Target, a MoaD/ThiS family protein from Archaea: MRVKVSYIHIIAREIGVKEEEVEVEGNMNLKELLGLLTERHGEAFKKYVYDSDKGEVRGYAIITVNGKIIQRRNVEGVKLAEGDRVFFGIGAAGG

Starting antibody Fv: VH: QVQLQESGPGLVKPSETLSLTCTVSGFSVSGYPLHWVRQAPGKGLEWLGVIYSGVYTDYNTPFTSRLTISVDTSKNQFSLKLSSVTAADTAVYYCARSDDGGLDHWGQGTLVTVSS VL: EIVLTQSPDFQSVTPKEKVTITCRASQSVKKALHWYQQKPDQSPKLLIKHASELVSGIPSRFSGSGSGTDFTLTINSLEAEDAATYYCQQDLTDPDTFGQGTKLEIK

Predicted starting complex, target first:
Amino acid sequence: MRVKVSYIHIIAREIGVKEEEVEVEGNMNLKELLGLLTERHGEAFKKYVYDSDKGEVRGYAIITVNGKIIQRRNVEGVKLAEGDRVFFGIGAAGG
Amino acid sequence: QVQLQESGPGLVKPSETLSLTCTVSGFSVSGYPLHWVRQAPGKGLEWLGVIYSGVYTDYNTPFTSRLTISVDTSKNQFSLKLSSVTAADTAVYYCARSDDGGLDHWGQGTLVTVSS
Amino acid sequence: EIVLTQSPDFQSVTPKEKVTITCRASQSVKKALHWYQQKPDQSPKLLIKHASELVSGIPSRFSGSGSGTDFTLTINSLEAEDAATYYCQQDLTDPDTFGQGTKLEIK
């Protein structure tokens, strides 16, 4: 299935892309997508969004799926569907 | 079918606020990055700003004190307000959507003239 | 702010010729460079995204290449309907910026 990803400029500049389509396996959840994006983009994504060593979303990272803010401890519970849009931003802790 | 359409007054007086609405169909305003771009008569394109997820705004630097982009999810619309306008703000204003690279859908554009 | 400089500003072209338009960025934008066509009194139309990805529904005579600072839009066999102004755009570094435009007219 295909998901769409958008990054705030601060992240995009280091990743090298502002918006992209990512092909993922069916029934993938958001945490699995974070792992995939960490593999794809390396230290740039790890720095701003996802500490793959600890399996934790950064406290300052903001994640939305289809316009809904996702609490960082809930990422495993979010199932992705064809055409879903995920946005990564930076904000205050606990966002 | 994805569509965007600008609406608002075609004439605004200097020092007043330019206010435009973009009505969208075929997608949710909170699900896509939504942009405003303008083009002065006979000139090139100027990016004004974007709103992500209905809440995150990013404005071009000259406009940060004058520009507000917001969404109304109940009407599936997003809007632009540009305060303290001058003749230099006369342009065709476009709303646009991005998806997976570039601005893939644009409104038809609406001319706004700033004149006494 | 990243300045995008297009070349040429204007070109008069003959149908069926190959046309090349360039876009040079003042700093690297990697592949975050997109191309648009704008016909008179119309909104811009996305042709190429990410430097080289042809957008669905755009004729295959259009192609894009480049990365970093130097980018090219190519029209392999120009058709009369391709008379328009062409813009490059970067969205990697805030603010998003456009090139000044390249106007193509038919001889």
């Amino acid at each position: 299935m295909r998901v769409k990803v958008s990054y705030i400029h601060i992240i995009a500049r280091e990743i090298g892309v502002k918006e992209e389509e990512v092909e993922v396996e069916g029934n993938m959840n958001l945490k699995e997508l974070l792992g995939l994006l960490t593999e794809r983009h390396g230290e740039a994504f790890k720095k701003y969004v996802y500490d793959s060593d600890k399996g934790e979303v950064r406290g300052y990272a903001i994640i939305t799926v289809n316009g809904k803010i996702i609490q960082r401890r809930n990422v495993e519970g979010v199932k992705l569907a064809e055409g879903d849009r995920v946005f990564f931003g930076i904000g205050a802790a606990g966002g | 079918q994805v569509q965007l359409q600008e609406s608002g007054p075609g004439l605004v007086k200097p020092s007043e606020t330019l206010s435009l609405t973009c009505t969208v169909s075929g997608f949710s305003v909170s699900g896509y990055p939504l942009h405003w771009v303008r083009q002065a008569p006979g000139k090139g394109l100027e990016w004004l700003g974007v709103i992500y997820s209905g809440v995150y705004t990013d404005y071009n630097t000259p406009f940060t004190s004058r520009l507000t982009i917001s969404v109304d999810t109940s009407k599936n619309q997003f809007s632009l307000k540009l305060s303290s306008v001058t003749a230099a703000d006369t342009a065709v204003y476009y709303c646009a959507r991005s998806d997976d690279g570039g601005l893939d859908h644009w409104g038809q554009g609406t001319l706004v003239t700033v004149s006494s | 702010e990243i300045v995008l400089t297009q070349s040429p500003d204007f070109q008069s072209v003959t149908p069926k010729e190959k046309v090349t338009i360039t876009c040079r960025a003042s700093q690297s934008v990697k592949k975050a460079l997109h191309w648009y066509q704008q016909k008179p009194d119309q909104s811009p139309k996305l042709l190429i995204k990410h430097a080289s990805e042809l957008v669905s529904g755009i004729p295959s005579r259009f192609s894009g290449s480049g990365s970093g600072t130097d980018f090219t839009l190519t029209i392999n066999s120009l058709e009369a309907e391709d008379a328009a102004t062409y813009y490059c755009q970067q969205d990697l570094t805030d603010p998003d910026t456009f090139g000044q435009g390249t106007k193509l007219e038919i001889k």

The site spans target strands bearing Lys4, Ser6, Glu19 to Glu21, Arg85 and Phe87, a helical stretch including His9 and Arg13, and adjoining loops. Binder residues are labelled HC (heavy chain) or LC (light chain) and numbered sequentially along each chain; unlabelled residues belong to the target. All structures, and each mutation's effect on binding, are computed rather than measured. Each mutant is built on and compared with the current lead, initially the starting design.

## HC P33Y

HC P33Y, in CDR-H1, is predicted to be severely damaging. The proline rests against Arg85, whereas the mutant cannot be placed reliably on the target. A large aromatic ring may not fit here.

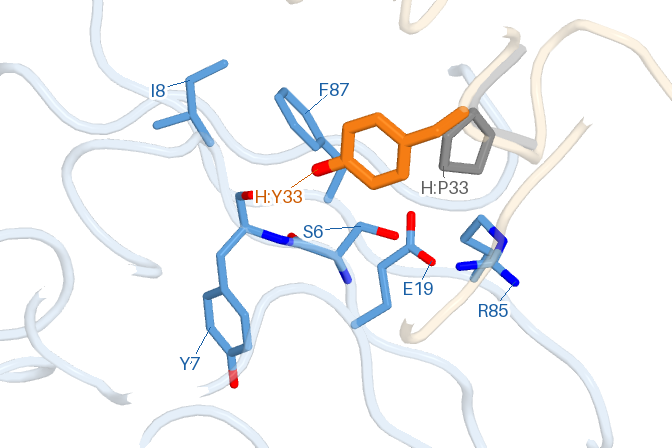
HC P33Y overlaid on the earlier design's pose, with the old side chain gray, the new one orange, and target residues including Ser6, Glu19 and Arg85 blue. In every panel, a dashed line is a polar contact in that particular model; the description keeps to bonds found in a majority of the models.

## LC L92I

In CDR-L3, LC L92I is expected to reduce affinity sharply. Leucine lies against Arg13 and Gly16, and isoleucine yields no dependable model of the complex. Both are hydrophobic and equal in size, so side-chain shape probably matters.

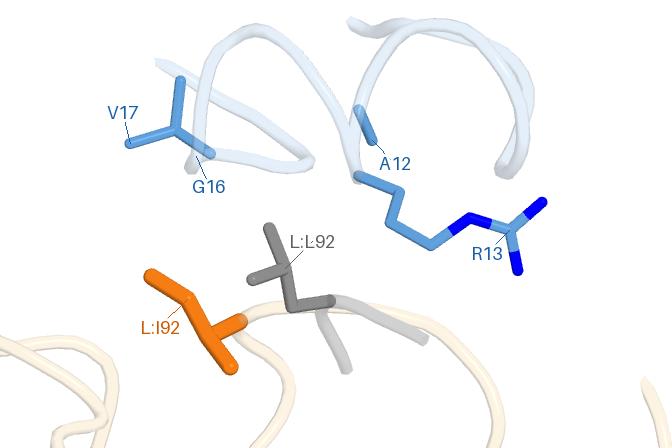
LC L92I beside target Ala12, Arg13, Gly16 and Val17.

## LC L92N

LC L92N is predicted to weaken binding greatly. The mutant's binding mode is uncertain, but a polar amide is plausibly a poor substitute for leucine's nonpolar contact with Arg13 and Gly16.

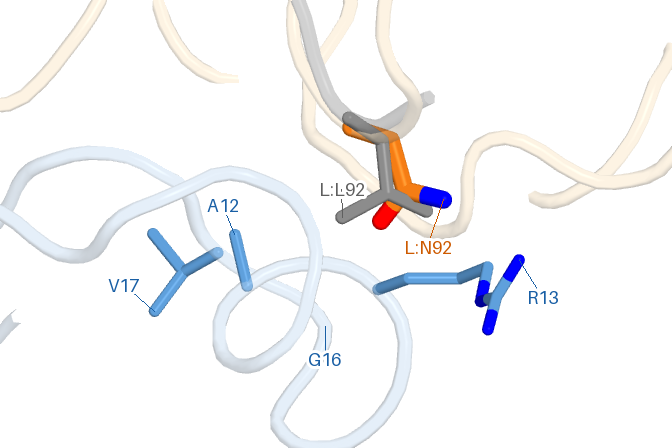
LC L92N overlaid on the earlier design's pose, near target Arg13 and Gly16.

## HC S30G

The CDR-H1 mutation HC S30G is predicted to be highly damaging. Serine only grazes Asn66 and Gly67; glycine still brushes Gly67, and HC Asp99 gains a backbone hydrogen bond to Glu19. These contacts do not explain the loss.

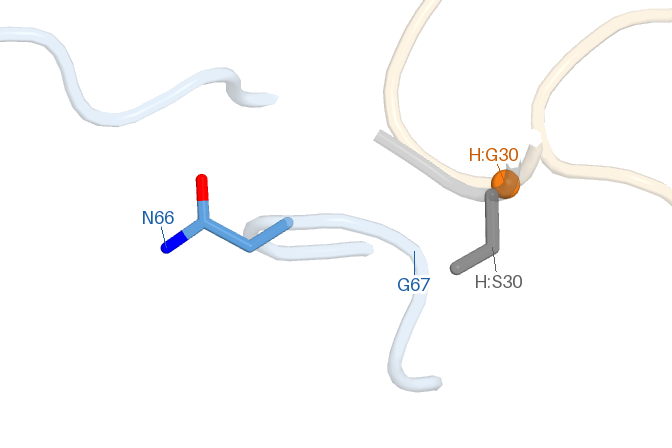
HC S30G next to target Asn66 and Gly67.

## HC Y56A

HC Y56A, in CDR-H2, is expected to reduce affinity substantially. The tyrosine packs against Ile62 and Phe87, and no convincing complex emerges with alanine. A methyl group is probably too small to cover this hydrophobic patch.

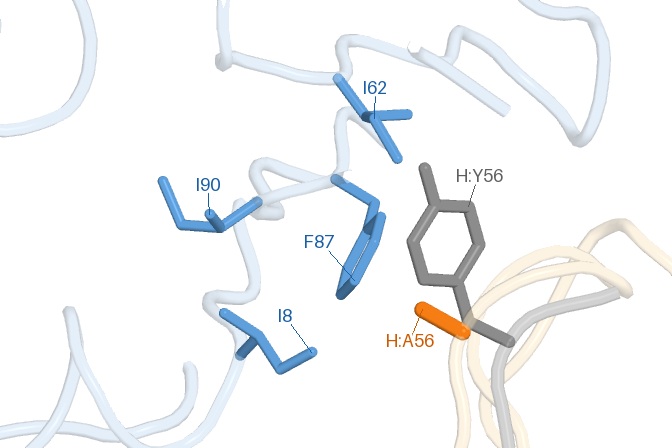
HC Y56A with target Ile8, Ile62, Phe87 and Ile90.

## HC D100V

HC D100V, in CDR-H3, is expected to enhance affinity greatly. Aspartate contacts Lys4 and Glu20 but holds its negative charge close to Glu21. Valine packs against all three, so the gain likely reflects relief of charge repulsion by a compact, neutral side chain. This mutant becomes the current lead.

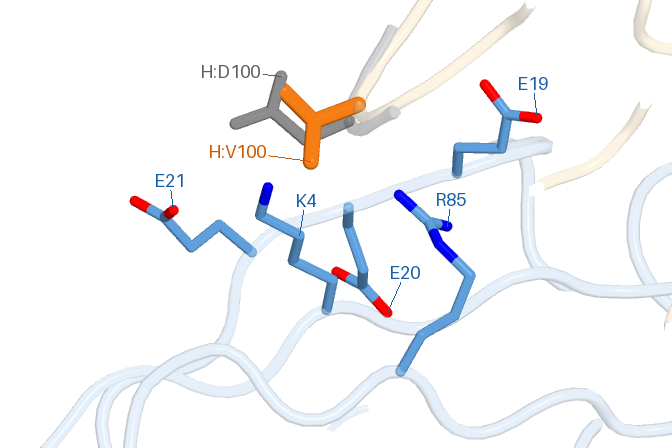
HC D100V among target Lys4, Glu20 and Glu21.

## HC Y52F

In CDR-H2, HC Y52F is predicted to weaken binding. Tyrosine sits against Ile8, Lys18 and Phe87 and hydrogen-bonds to Lys18. Phenylalanine lacks that bond and contacts Arg85 and Phe87. Nearby, HC Val55 reaches Phe87, but HC Ser53 loses Thr64 and HC Tyr56 loses Ile62, suggesting that the hydroxyl helps position the loop.

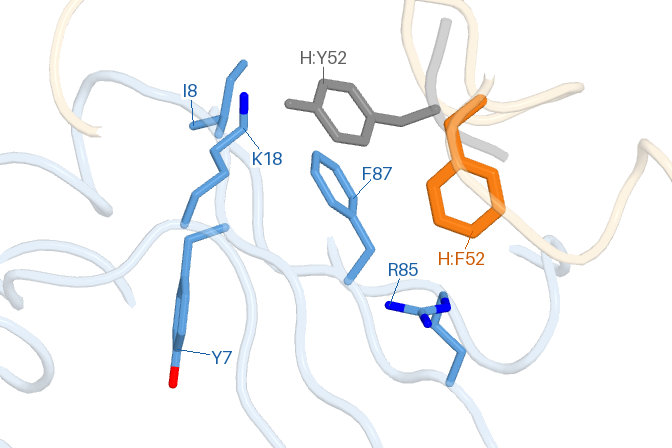
HC Y52F with target Ile8, Lys18, Arg85 and Phe87.

## HC Y52W

HC Y52W is predicted to be damaging. Tryptophan still touches Lys18 and Phe87 and adds Ser6 and Glu19, but gives up Ile8 and the Lys18 hydrogen bond. HC Asp99 also loses its backbone bond to Arg85. The larger ring apparently cannot replace tyrosine's specific interactions.

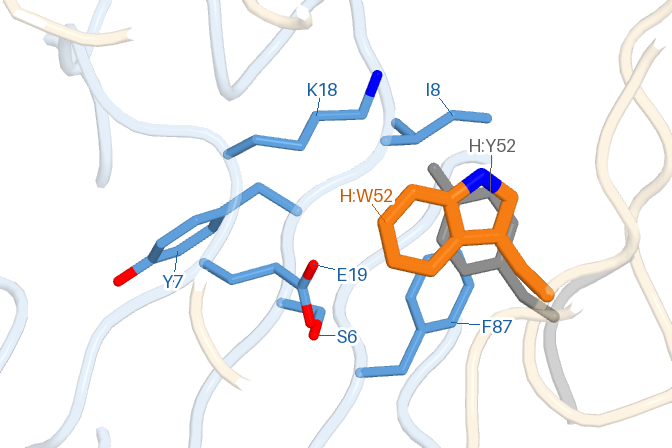
HC Y52W near target Ser6, Ile8, Lys18, Glu19 and Phe87.

## HC Y32R

HC Y32R, in CDR-H1, is expected to reduce affinity markedly. Arginine preserves tyrosine's packing against Arg85 but brings a positive charge close to both Arg85 and Lys4, making repulsion the likely cause. HC Val100 also loses contact with Glu20.

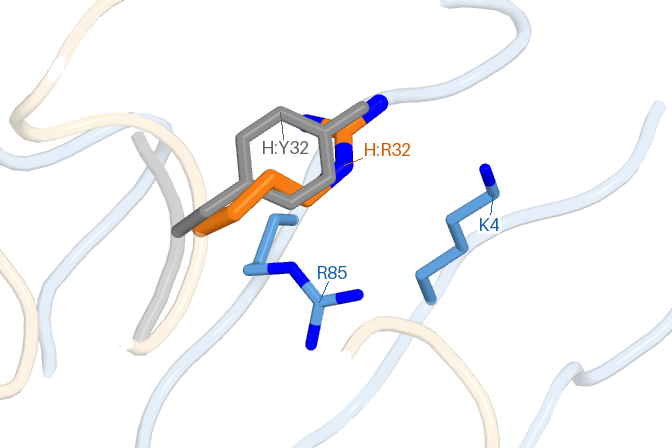
HC Y32R beside target Lys4 and Arg85.

## HC G101F

The CDR-H3 mutation HC G101F is predicted to weaken binding severely. The glycine backbone hydrogen-bonds to Glu19, while the mutant has no well-defined placement. The loop may need glycine's small size or flexibility this close to the target.

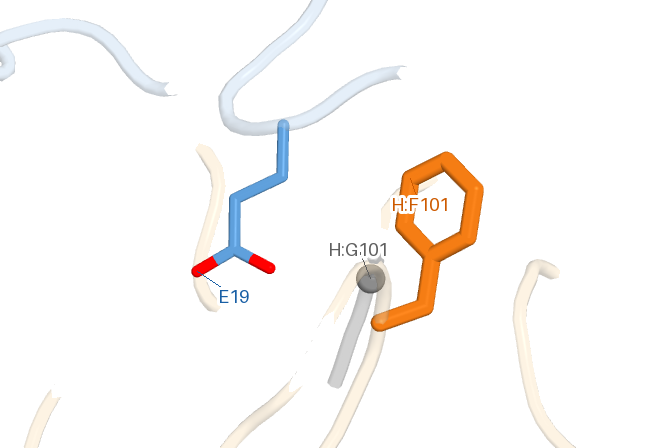
HC G101F next to target Glu19.

## HC P33N

HC P33N is predicted to be advantageous. Proline's contact with Arg85 gives way to hydrogen bonds from asparagine to Ser6 and Glu19, suggesting that a small amide suits this polar strand surface. HC Val55 gains contact with Ile69, and LC Asp91 a backbone bond to His9. These gains appear to outweigh the loss of the HC Asp99 backbone bond to Arg85 and of packing against Thr64 and Glu20. The current lead now carries HC P33N and HC D100V.

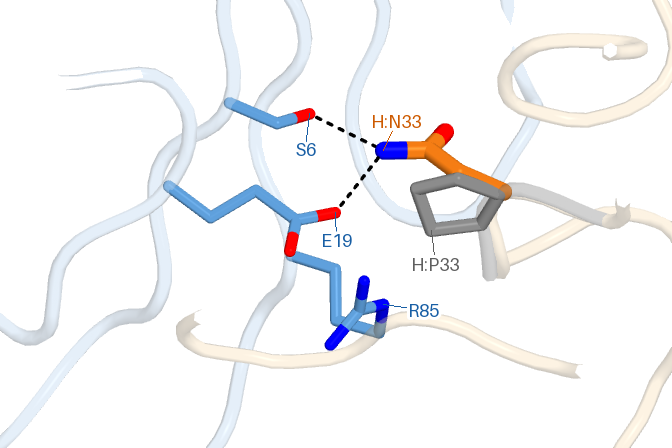
HC P33N with target Ser6, Glu19 and Arg85.

## HC G102Y

In CDR-H3, HC G102Y is expected to reduce affinity steeply. Glycine lightly touches Glu19, whereas tyrosine finds no lasting target partner. Despite new packing elsewhere, hydrogen bonds from HC Asn33 to Glu19 and HC Ser30 to Gly67 disappear, as does the HC Tyr52 contact with Ile8. The added bulk may displace neighbouring loops.

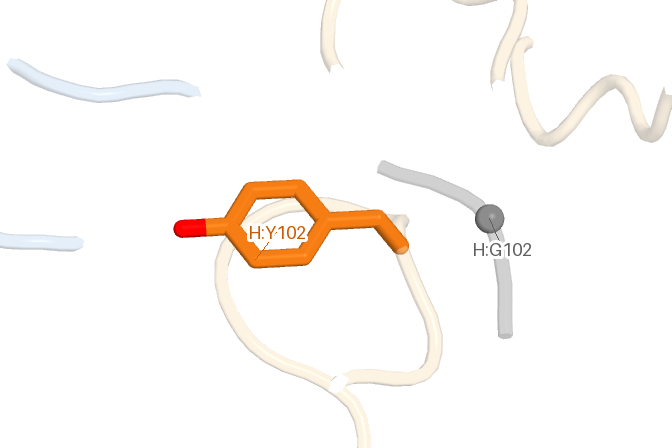
HC G102Y, with no target residue close enough to be drawn.

## HC G101H

HC G101H is predicted to be strongly damaging. No reliable complex is obtained, leaving the fate of glycine's backbone bond to Glu19 unknown. Even a smaller, more polar ring than phenylalanine's seems hard to accommodate.

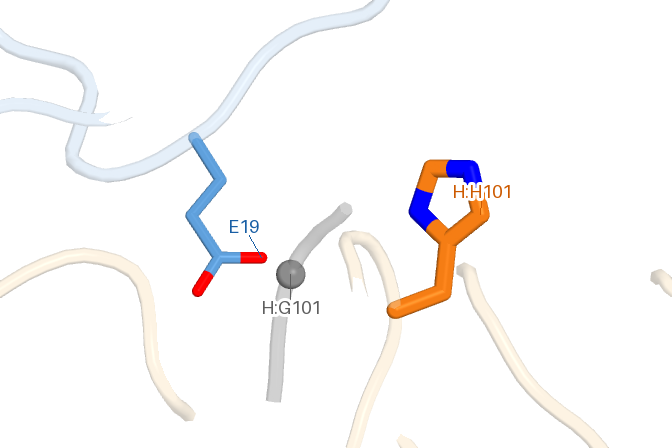
HC G101H beside target Glu19.

## HC Y52W with HC Asn33

On the current lead, which includes HC Asn33, HC Y52W is predicted to weaken binding drastically. Tryptophan keeps contact with Lys18 and Phe87 but again forfeits Ile8 and the Lys18 hydrogen bond. HC Asp58 and LC Asp91 both lose bonds to His9, and new LC bonds to Arg13 and Lys18 apparently do not compensate. The cost of a mutation can thus depend on its surroundings.

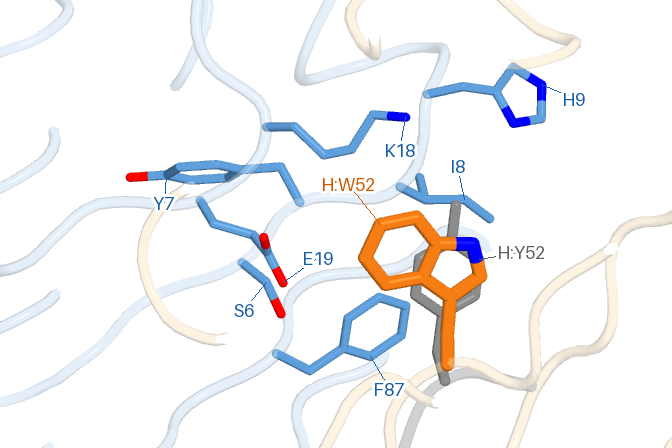
HC Y52W among target Ile8, His9, Lys18 and Phe87.

## HC G101Y

HC G101Y is expected to reduce affinity greatly. Tyrosine retains the backbone bond to Glu19 and also packs against that residue. Other contacts shift: some form, but LC His50 loses its bond to the Glu19 backbone, LC Asp91 its bond to His9, and HC Tyr56 its contact with Ile62. Crowding would account for all three rings tried here.

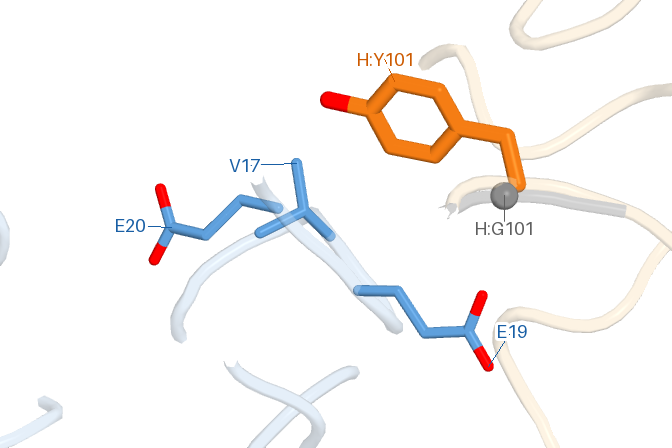
HC G101Y near target Val17, Glu19 and Glu20.

## LC L92Y

LC L92Y is predicted to be very damaging. In the current lead, leucine nestles against Ala12, Arg13, Gly16 and Val17; tyrosine merely skims Arg13 and Gly16. LC Asp94 gains a salt bridge to Lys18, but HC hydrogen bonds to Ser6, His9 and Lys18 are lost. Together with isoleucine and asparagine, this points to a surface matched to leucine's shape.

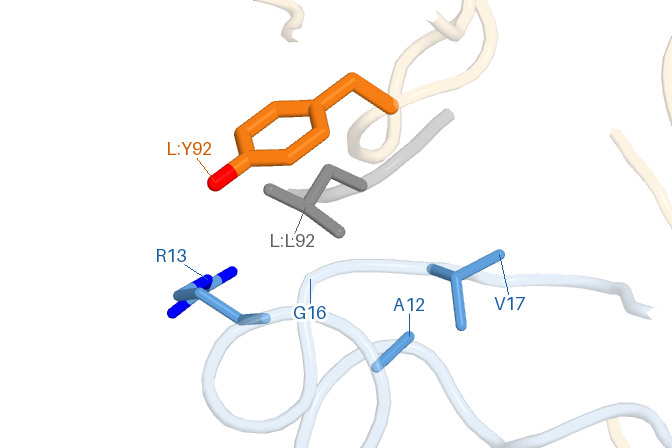
LC L92Y with target Ala12, Arg13, Gly16 and Val17.

## LC D96Q

LC D96Q, in CDR-L3, is predicted to weaken binding. Aspartate hydrogen-bonds to His9, while the longer, neutral glutamine makes only glancing contact with Lys18. LC Asp91 also loses its His9 bond, and HC Tyr52 its Ile8 contact. Extra CDR-H2 packing against Thr64 and Phe87 seems insufficient to offset these losses.

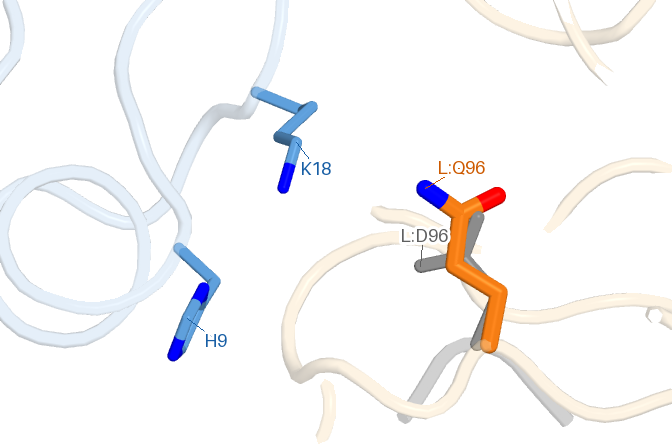
LC D96Q beside target His9 and Lys18.

## HC G31A

In CDR-H1, HC G31A is predicted to be tolerated, leaving binding about the same. Alanine keeps glycine's backbone bond to Arg85 and adds contact with Asn66. A methyl group appears to fit without clear benefit, and the mutation is not carried forward.

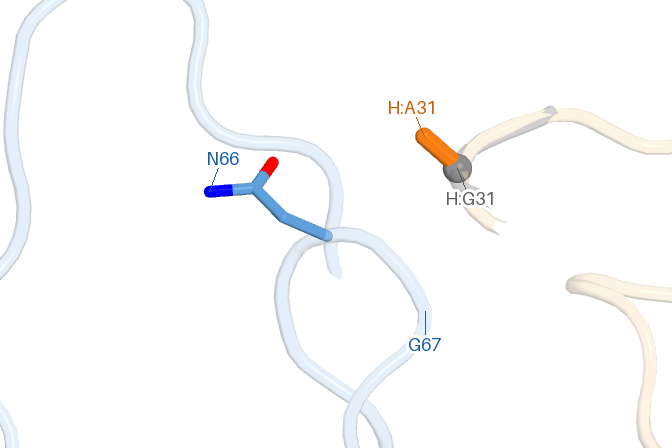
HC G31A next to target Asn66 and Gly67.

## Best design and target preferences

The best design in the series combines HC D100V and HC P33N, a pairing predicted to strengthen binding greatly over the start.

Its sequence: VH: QVQLQESGPGLVKPSETLSLTCTVSGFSVSGYNLHWVRQAPGKGLEWLGVIYSGVYTDYNTPFTSRLTISVDTSKNQFSLKLSSVTAADTAVYYCARSDVGGLDHWGQGTLVTVSS VL: EIVLTQSPDFQSVTPKEKVTITCRASQSVKKALHWYQQKPDQSPKLLIKHASELVSGIPSRFSGSGSGTDFTLTINSLEAEDAATYYCQQDLTDPDTFGQGTKLEIK

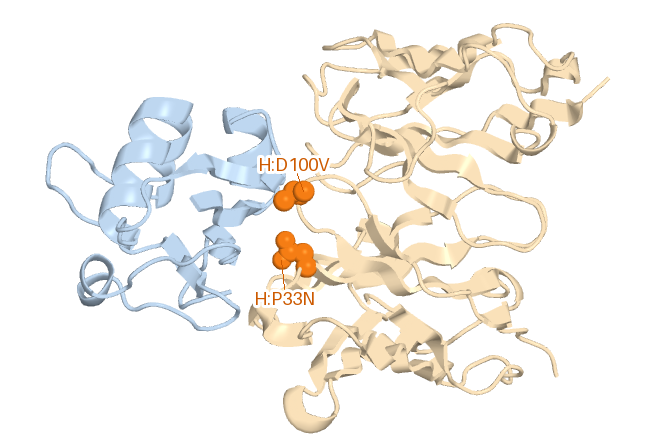
The whole final complex, with the target pale blue, the binder pale orange, and the side chains from HC P33N and HC D100V as orange spheres.

Along the target's charged strands, the predictions favor a small hydrogen-bonding side chain, HC Asn33, facing Ser6 and Glu19, and a compact neutral one, HC Val100, by Lys4 and the neighbouring glutamates. HC Tyr32 supplies uncharged packing against Arg85, while HC Asp99, which was not varied, forms modelled salt bridges with Lys4 and Arg85.

Over the hydrophobic patch of Ile8, Ile62 and Phe87, they favor the aromatic rings of HC Tyr52 and HC Tyr56, with the former also hydrogen-bonding to Lys18. At the helix, they favor LC Leu92 for its nonpolar shape and LC Asp96 as a partner for His9, alongside HC Asp58.

The predictions disfavor positive charge at HC 32, negative charge at HC 100, bulky rings at HC 33, HC 101 and HC 102, and glycine in place of HC Ser30. Overall, they favor compact residues around Glu19 and an intact hydrogen-bond network over added bulk.